# Fitting an antibody to an ArsR family regulator

An arginine projects from a helix of the target, a DNA-binding ArsR family transcriptional regulator from Sphingomonadaceae, and both chains of an antibody Fv gather around it. Every structure and binding outcome described here comes from computation, and none from measurement.

Target sequence: MKNEMIAVVDRASAFLKALSGRSRFLLLCHLLDGEKSVGELARLTEARDTAVSQQLALLRREGMVAARRDGQMIFYTLASEEARQMLEAMYDLFYKQDAAEVQQVQEAIPA

Starting antibody: VH: QVQLVQSGAEVKKPGASVKVSCKAFGYTFTAYVMHWVRQAPGQGLEWVGWINLDNGLTNYAQKFQGRVTMTRDTSISTAYMELSRLRSDDTAVYYCAREDLDILGMDIWGQGTMVTVSS VL: DIQMTQSPSSVSASVGDRVTIACRASESVEADLNWYQQRPGKAPQLLIYAASNLHSGVPSRFSGSGSGTDFTLTINSLQPEDFATYYCQQSNIDPFTFGGGTKLEIK

Predicted structure:
């Protein structure tokens, strides 16, 4: 019981640490609606390919993303259901602000 | 001092299993990923897999999938690699190596454990 | 799997020489390329990470360059302790793969 609770806390803490960086968080957000290459993610985050690749390697070690090779290109997908649910919940939480300028929620949330 | 100390040499018969240990000193064990790399006599380096020492997630090279198991005991800062159904071509020195996630390089290596599989 | 091809497989050189070792990946590994030195009977040691960054404590006569598929390790002013085998290794995607090694022999 005590050791089981500590294990849950340790998993949750590692999970939150993986989400806490702006760069990592932004990468994960861009993967919500489908797989993307390193180059595509680099453009979307306005970062160098090498920096994105390093962040993706960290996320891979945490089990957050998976890589799939297609010829000469590598595509990344969101591999953690916990991350998907957390990101979707955070999107709902922060996107439910004053209504006037909010984009259609359907466009931002994957089906 | 930062170092990795591996268990001693092993001699095994074909079909047996071997479990190699790798104990870390002088740093926060769970802050790193541990890789296992082997080297057959007179040959190059071959990646076996990694284990995330914090959460226990593993990834193995395809040729070892189903025969290798990587574990860790965080209470004694020790990583383990177990290889089953040994064959003569598993004869190699087995290294543990720490990956520093800030550089994505294996910056500290154990001294190696010779595993000999002979009939 | 990404195949890493090193050339030459061996090289013989004199102290003070400049030596260049090539590594080619079968697919782009971007800059996720490391170099290791292995002296006889010893574990490998990290020299270069991310294609061009010198690891702590590595002499400045070592340098790395390249990106994508073609990479180079250069040793300027070769020293007797540089007798070793050198391996490149990609860390872009699992499984991580090593080059076949380049044995450097000092004349």
């Amino acid at each position: 019981m005590k050791n089981e609770m500590i294990a849950v806390v340790d998993r949750a803490s590692a999970f939150l640490k993986a989400l806490s960086g702006r760069s990592r968080f932004l990468l994960l957000c861009h993967l919500l609606d489908g797989e993307k290459s390193v180059g595509e993610l680099a453009r979307l985050t306005e970062a160098r390919d090498t920096a994105v690749s390093q962040q993706l390697a960290l996320l891979r070690r945490e089990g957050m993303v998976a890589a799939r090779r297609d010829g000469q290109m590598i595509f990344y997908t969101l591999a953690s259901e916990e991350a998907r649910q957390m990101l979707e919940a955070m999107y709902d939480l922060f996107y439910k602000q004053d209504a006037a300028e909010v984009q259609q929620v359907q466009e931002a949330i994957p089906a | 001092q930062v170092q990795l100390v591996q268990s001693g040499a092993e001699v095994k018969k074909p079909g047996a299993s071997v479990k190699v240990s790798c104990k870390a000193f002088g740093y926060t064990f769970t802050a790193y990923v541990m890789h296992w790399v082997r080297q057959a006599p007179g040959q190059g380096l071959e990646w076996v897999g990694w284990i995330n020492l914090d959460n226990g997630l593993t990834n193995y090279a395809q040729k070892f999938q189903g025969r290798v198991t990587m574990t860790r005991d965080t209470s004694i800062s020790t990583a383990y690699m177990e290889l089953s159904r040994l064959r003569s071509d598993d004869t190699a020195v087995y290294y543990c190596a720490r990956e520093d996630l800030d550089i994505l390089g294996m910056d500290i290596w154990g001294q190696g454990t010779m595993v000999t599989v002979s009939s | 799997d990404i195949q890493m091809t090193q050339s030459p497989s061996s090289v013989s050189a004199s102290v003070g020489d400049r030596v260049t070792i090539a590594c080619r990946a079968s697919e782009s590994v971007e800059a996720d390329l490391n170099w290791y030195q292995q002296r006889p009977g010893k574990a490998p040691q990290l020299l270069i990470y991310a294609a061009s960054n010198l690891h702590s404590g590595v002499p400045s006569r070592f340098s790395g360059s390249g990106s994508g598929t073609d990479f180079t390790l250069t040793i300027n002013s070769l020293q007797p302790e540089d007798f070793a085998t050198y391996y490149c290794q990609q860390s872009n995607i699992d499984p991580f793969t090593f080059g076949g090694g380049t044995k450097l022999e000092i004349k």

Numbering is sequential along each chain. Antibody residues are marked heavy or light, and unmarked residues belong to the target.

The arginine is R61. Heavy V33, W50 and L101 and light F96 lie against it, heavy E99 pairs with its charge, and heavy N52 hydrogen-bonds to its backbone. Nearby, CDR-L1 faces V38, D49 and S53. Each mutant is built on and compared with the best design so far, called the parent sequence.

## Heavy A31L/L104Y

Heavy A31 in CDR-H1 has no lasting target contact, while heavy L104 in CDR-H3 rests against Q54 and A57. The swaps bring a large predicted loss, and the mutant cannot be placed reliably on the target. Tyrosine may be too bulky for the leucine's space, though either swap could be responsible.

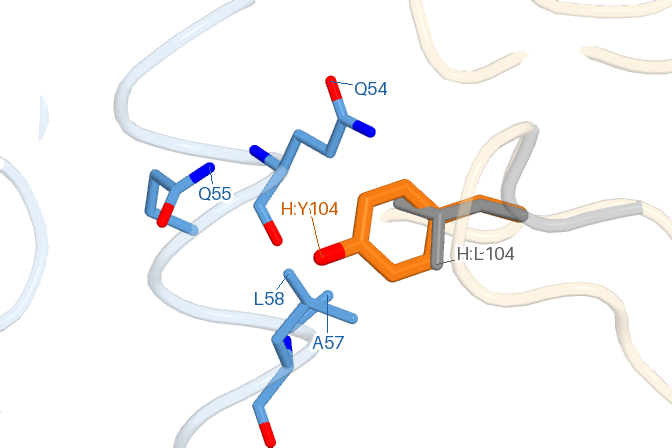
Heavy L104Y is overlaid on the parent's pose, with the old side chain gray, the new one orange, and target Q54, Q55, A57 and L58 blue. Only one of the repeated predictions is pictured each time, with dashes for its possible hydrogen bonds; the discussion ignores those that don't recur across predictions.

## Heavy V33H/D54G

Heavy V33 flanks R61, and heavy D54 in CDR-H2 grazes A14. The modelled interaction gets much weaker, with no dependable binding geometry. A larger, polar histidine plausibly crowds the arginine, although this pair does not separate the swaps.

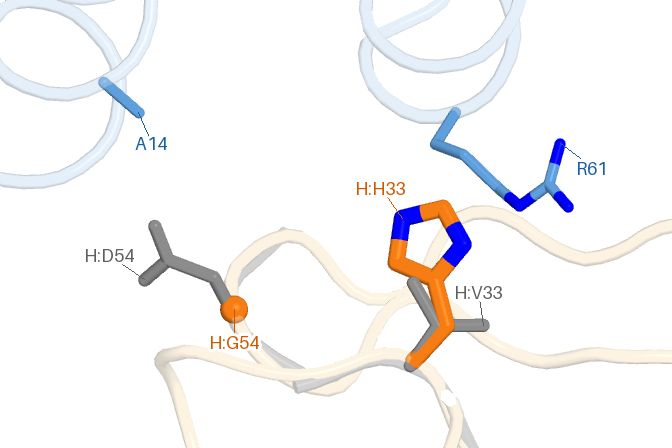
Heavy V33H/D54G is overlaid on the parent's pose near A14 and R61.

## Light E30Y/D32N

Both CDR-L1 acids hydrogen-bond to S53, and light E30 also touches V38 while sitting close to the negative D49. The result is a predicted gain, and both swaps enter the parent sequence. Light Y30 spreads across V38, D49, T50 and S53, and light N32 keeps the hydrogen bond. Light A31 now meets T50, and heavy L104 reaches R61. Less charge repulsion and a broad aromatic contact probably contribute.

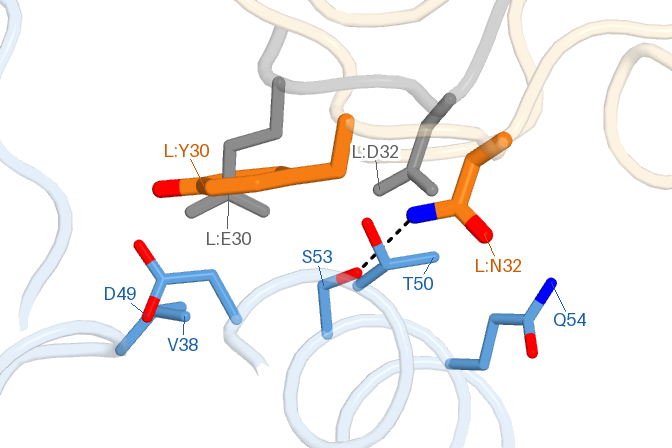
Light E30Y/D32N is shown with V38, D49, T50, S53 and Q54.

## Light Y30D/F96W

Light Y30 covers the patch around D49, and light F96 in CDR-L3 borders R61. This mutant shows a predicted loss. Light D30 puts negative charge back beside D49, and light W96 only skims R61. Despite new hydrogen bonds to E62 and Q54, heavy L101 and L104 lose their packing against R61, and light A31 leaves T50. Renewed repulsion and a looser fit are likely causes.

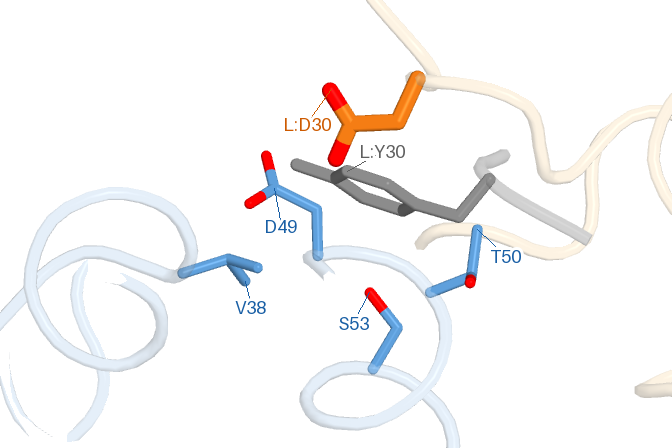
Light Y30D is shown with V38, D49, T50 and S53.

## Heavy L104S and light S91D

Heavy L104 lies against Q54 and R61, while light S91 in CDR-L3 brushes A57 and R61. The modelled interaction becomes far weaker. Light D91 forms a salt bridge and a backbone hydrogen bond with R61, but heavy S104 makes only faint contacts, and heavy L101 shifts from L58 and R61 to E62. The new charge pair apparently cannot make up for the lost nonpolar packing.

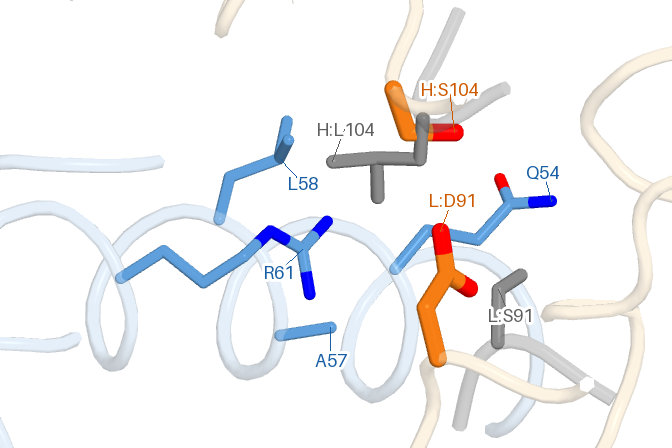
Heavy L104S and light S91D appear with Q54, A57, L58 and R61.

## Light S91E/D94E

Light S91 sits just within reach of A57 and R61, and light D94 forms a salt bridge with R60. The modelled interaction gets stronger, and both swaps are carried forward. Light E91 pairs with R61, light E94 keeps the bridge to R60, and heavy W50 gains contact with R60. Glutamate is one methylene longer than aspartate, which may let these acids reach the arginines comfortably.

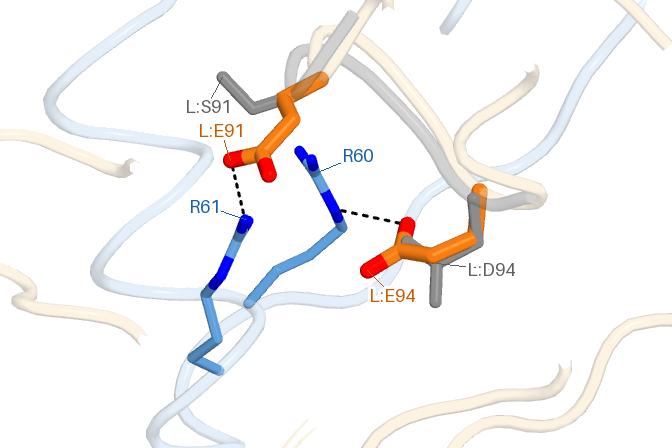
Light S91E/D94E is shown with R60 and R61.

## Heavy L57T and light A31T

Heavy L57 in CDR-H2 skims the stretch from R60 to G63, and light A31 rests on T50. A predicted loss follows. Heavy T57 retains only a faint contact with G63 and light T31 hardly meets T50, although light I93 gains contact with A67. Threonine, polar and branched near the backbone, may fit one or both sites less well.

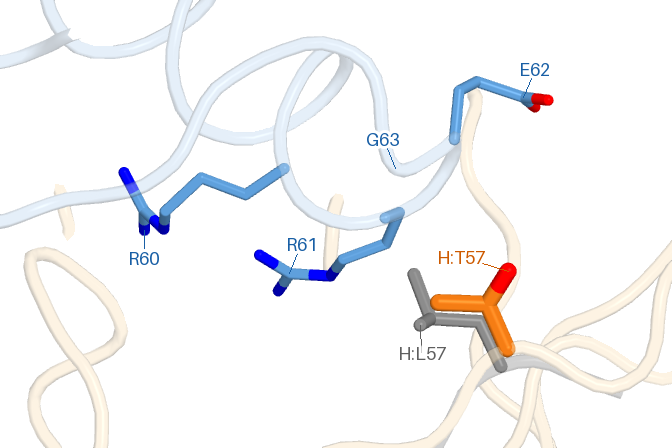
Heavy L57T appears beside R60, R61, E62 and G63.

## Heavy V33G/L104V

Heavy V33 and L104 both press against R61 in the parent sequence. Shortening them produces a large predicted loss. Heavy G33 has no stable contact, and heavy V104 merely grazes Q54, L58 and R61. Packing is also lost at R60 and T50, suggesting that removing bulk around R61 loosens the wider interface.

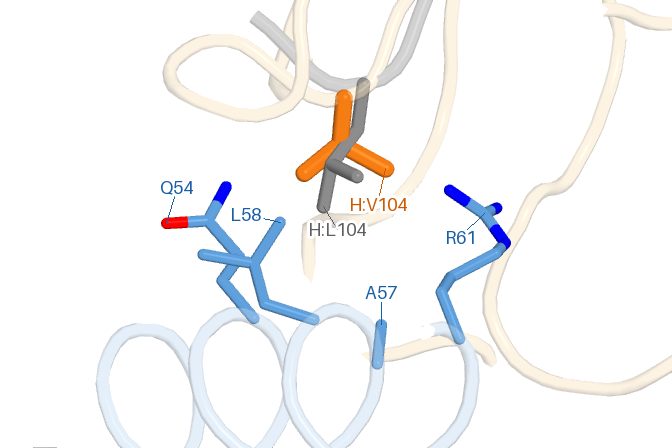
Heavy L104V is shown with Q54, A57, L58 and R61.

## Heavy L104Q and light A31L

Heavy L104 contacts R61, and light A31 contacts T50. With these swaps, the modelled interaction gets weaker. Heavy Q104 hydrogen-bonds to the Q54 backbone and lies against L58, while light L31 still meets T50. The polar bond may be a poor exchange for leucine against R61, but the extra bulk at light 31 could also matter.

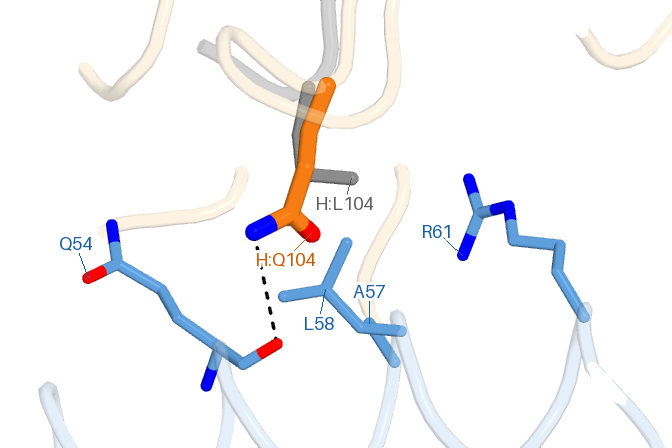
Heavy L104Q appears among Q54, A57, L58 and R61.

## Heavy L57N and light N32S

Heavy L57 lies loosely along R60 to G63, and light N32 hydrogen-bonds to S53. The pair gives a predicted loss. Heavy N57 bonds to the E62 backbone and light N92 to S53, but light S32 scarcely reaches S53, and light Y30 loses T50. The new hydrogen bonds seem not to offset a looser CDR-L1.

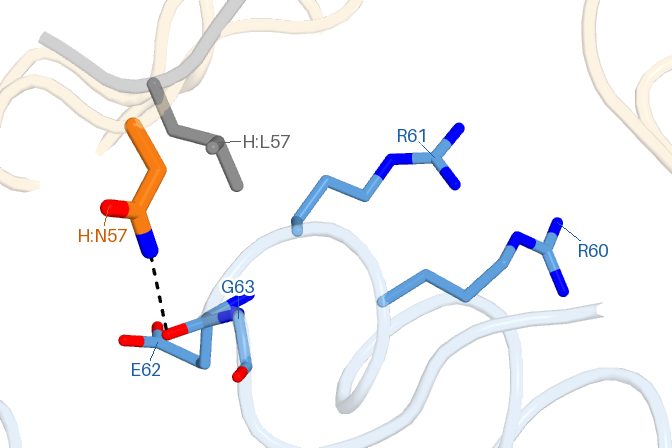
Heavy L57N is shown with R60, R61, E62 and G63.

## Heavy E99D and light Y30E

Heavy E99 in CDR-H3 forms a salt bridge with R61, and light Y30 covers V38, D49, T50 and S53. The predicted loss is large, and no trustworthy arrangement of the complex emerges. Aspartate may fall short of R61, while glutamate would replace the ring with a charge that D49 repels.

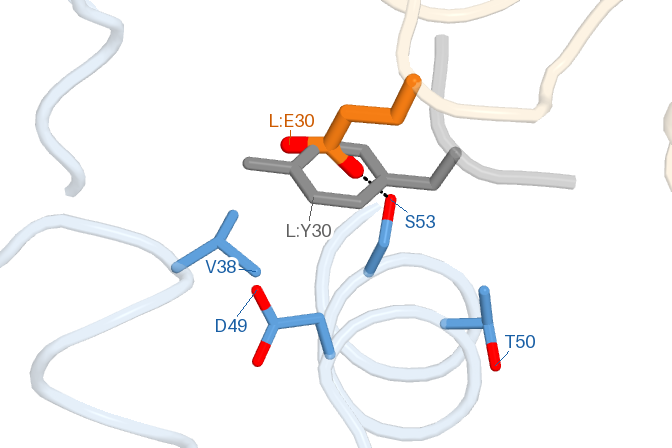
Light Y30E is shown with V38, D49, T50 and S53.

## Heavy L101M and light E94W

Heavy L101 in CDR-H3 sits against L58, and light E94 pairs with R60. The modelled interaction gets much weaker, leaving the antibody's placement uncertain. Tryptophan cannot supply the salt bridge, which is a plausible cause, though the more flexible methionine may contribute.

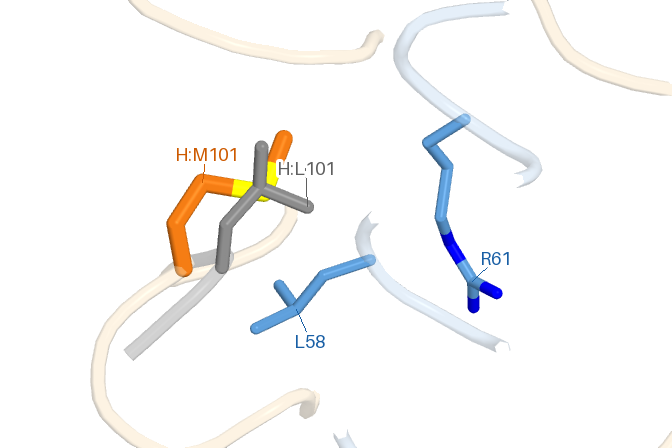
Heavy L101M is overlaid on the parent's pose near L58 and R61.

## Light N32H/E94W

Light N32 hydrogen-bonds to S53, while light E94 balances the charge of R60. The outcome is a large predicted loss. Light H32 keeps the bond and lies against S53 and Q54, while light W94 touches R60 without a salt bridge. Heavy W50 loses R60, and light Y30 and A31 lose T50. Both mutants carrying light W94 fare poorly, which suggests that R60 prefers an acidic partner.

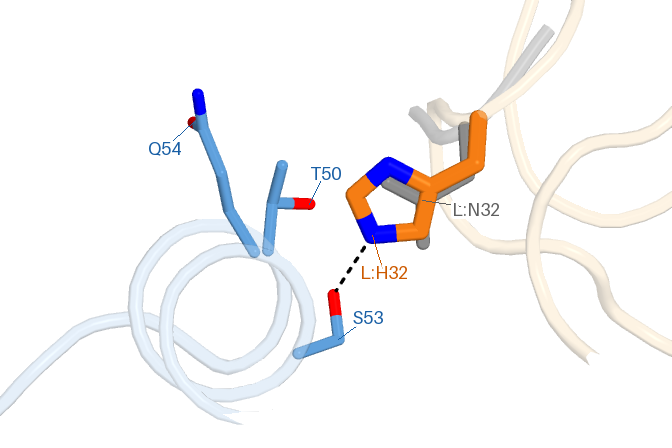
Light N32H appears with T50, S53 and Q54.

## Heavy V33E/L57H

Heavy V33 lines the space around R61, and heavy L57 lightly touches R60 to G63. The modelled interaction is far weaker, and the complex has no reliable geometry. An acid near arginine might seem attractive, but heavy E99 and light E91 already pair with R61. Another could crowd like charges together while removing a nonpolar contact. The histidine's share is unknown.

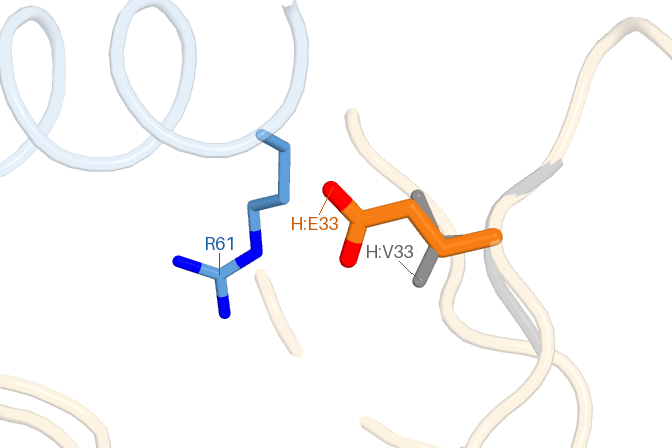
Heavy V33E is overlaid on the parent's pose beside R61.

## Heavy L101Q and light E94D

Heavy L101 rests on L58, and light E94 bridges to R60. These swaps yield a predicted loss. Heavy Q101 and light D94 keep those same contacts, although heavy W50 loses R60. The contacts explain little here, but a more polar neighbor for L58 or a shorter acid could each carry a cost.

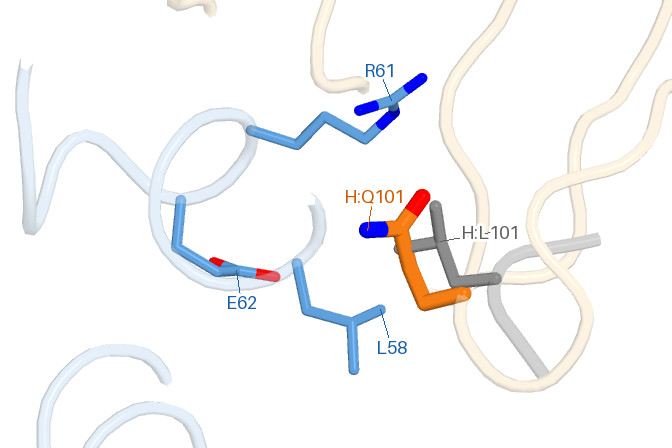
Heavy L101Q is shown with L58, R61 and E62.

## Heavy W50D and light Y30G

Heavy W50 in CDR-H2 lies against R60 and R61, and light Y30 spans the patch around D49. The modelled interaction gets much weaker, with no credible placement on the target. Removing both aromatic side chains probably sacrifices broad contact surfaces that an added acid cannot replace.

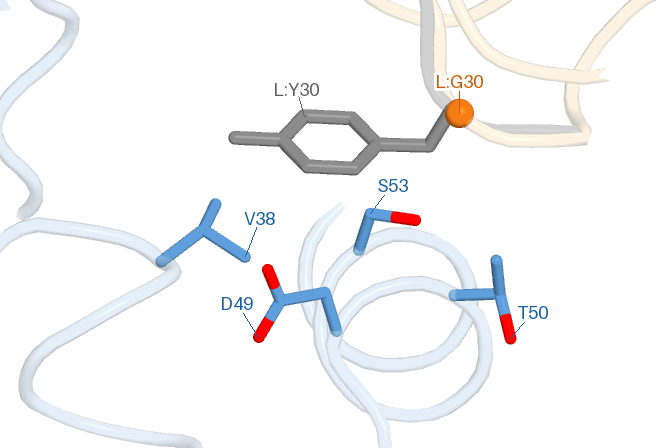
Light Y30G is overlaid on the parent's pose with V38, D49, T50 and S53.

## Heavy D54G and light N32L

Heavy D54 has a glancing contact with A14, and light N32 hydrogen-bonds to S53. This mutant brings a predicted gain, and both swaps are kept. Heavy G54 makes no persistent contact, while light L32 trades the hydrogen bond for packing against S53 and Q54. Leucine may suit the carbon portions of those residues, though an indirect benefit from glycine remains possible. Glycine's acceptance here also points to histidine as the likelier problem in heavy V33H/D54G.

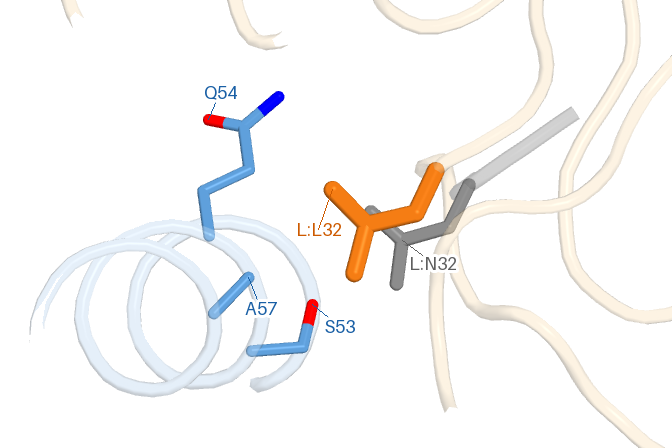
Light N32L is shown with S53, Q54 and A57.

## The resulting antibody

The best design in the series carries heavy D54G and light E30Y/D32L/S91E/D94E. Its modelled interaction is far stronger than that of the starting antibody, and its interface is predicted with moderate confidence.

Final antibody: VH: QVQLVQSGAEVKKPGASVKVSCKAFGYTFTAYVMHWVRQAPGQGLEWVGWINLGNGLTNYAQKFQGRVTMTRDTSISTAYMELSRLRSDDTAVYYCAREDLDILGMDIWGQGTMVTVSS VL: DIQMTQSPSSVSASVGDRVTIACRASESVYALLNWYQQRPGKAPQLLIYAASNLHSGVPSRFSGSGSGTDFTLTINSLQPEDFATYYCQQENIEPFTFGGGTKLEIK

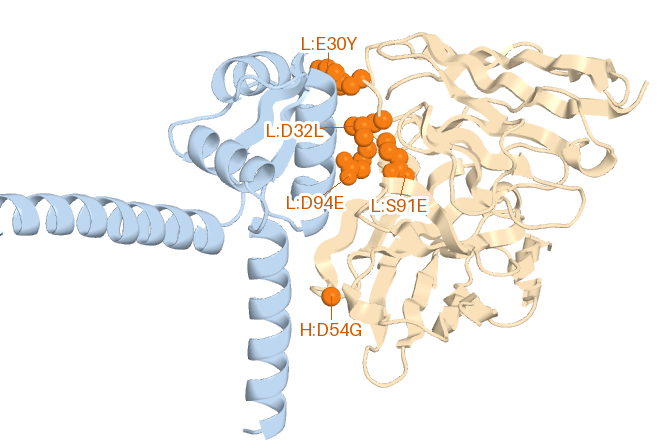
The whole final complex shows the target in pale blue and the antibody in pale orange, with side chains that differ from the start as orange spheres.

## What this target wants from a binder

Because the swaps come in pairs, preferences at single positions are inferences. Around R61, the predictions favor a nonpolar lining of heavy V33, W50 and L101 and light F96, with heavy E99 and light E91 balancing the charge and heavy N52 bonding to the backbone. They favor leucine at heavy 104, beside Q54, and glutamate at light 94, opposite R60. Light N92 bonds with R60 through backbone, while light E27 and I93 extend the interface to R69 and I74.

Along the helical surface from D49 to Q54, the predictions favor uncharged packing groups: tyrosine at light 30, alanine at light 31 and leucine at light 32. They disfavor an acid near D49, tryptophan at light 94, removal of the aromatic contacts, and changes of size or polarity at heavy 33 and 104. An added hydrogen bond or salt bridge brings no predicted gain in the mutants that also give up close packing.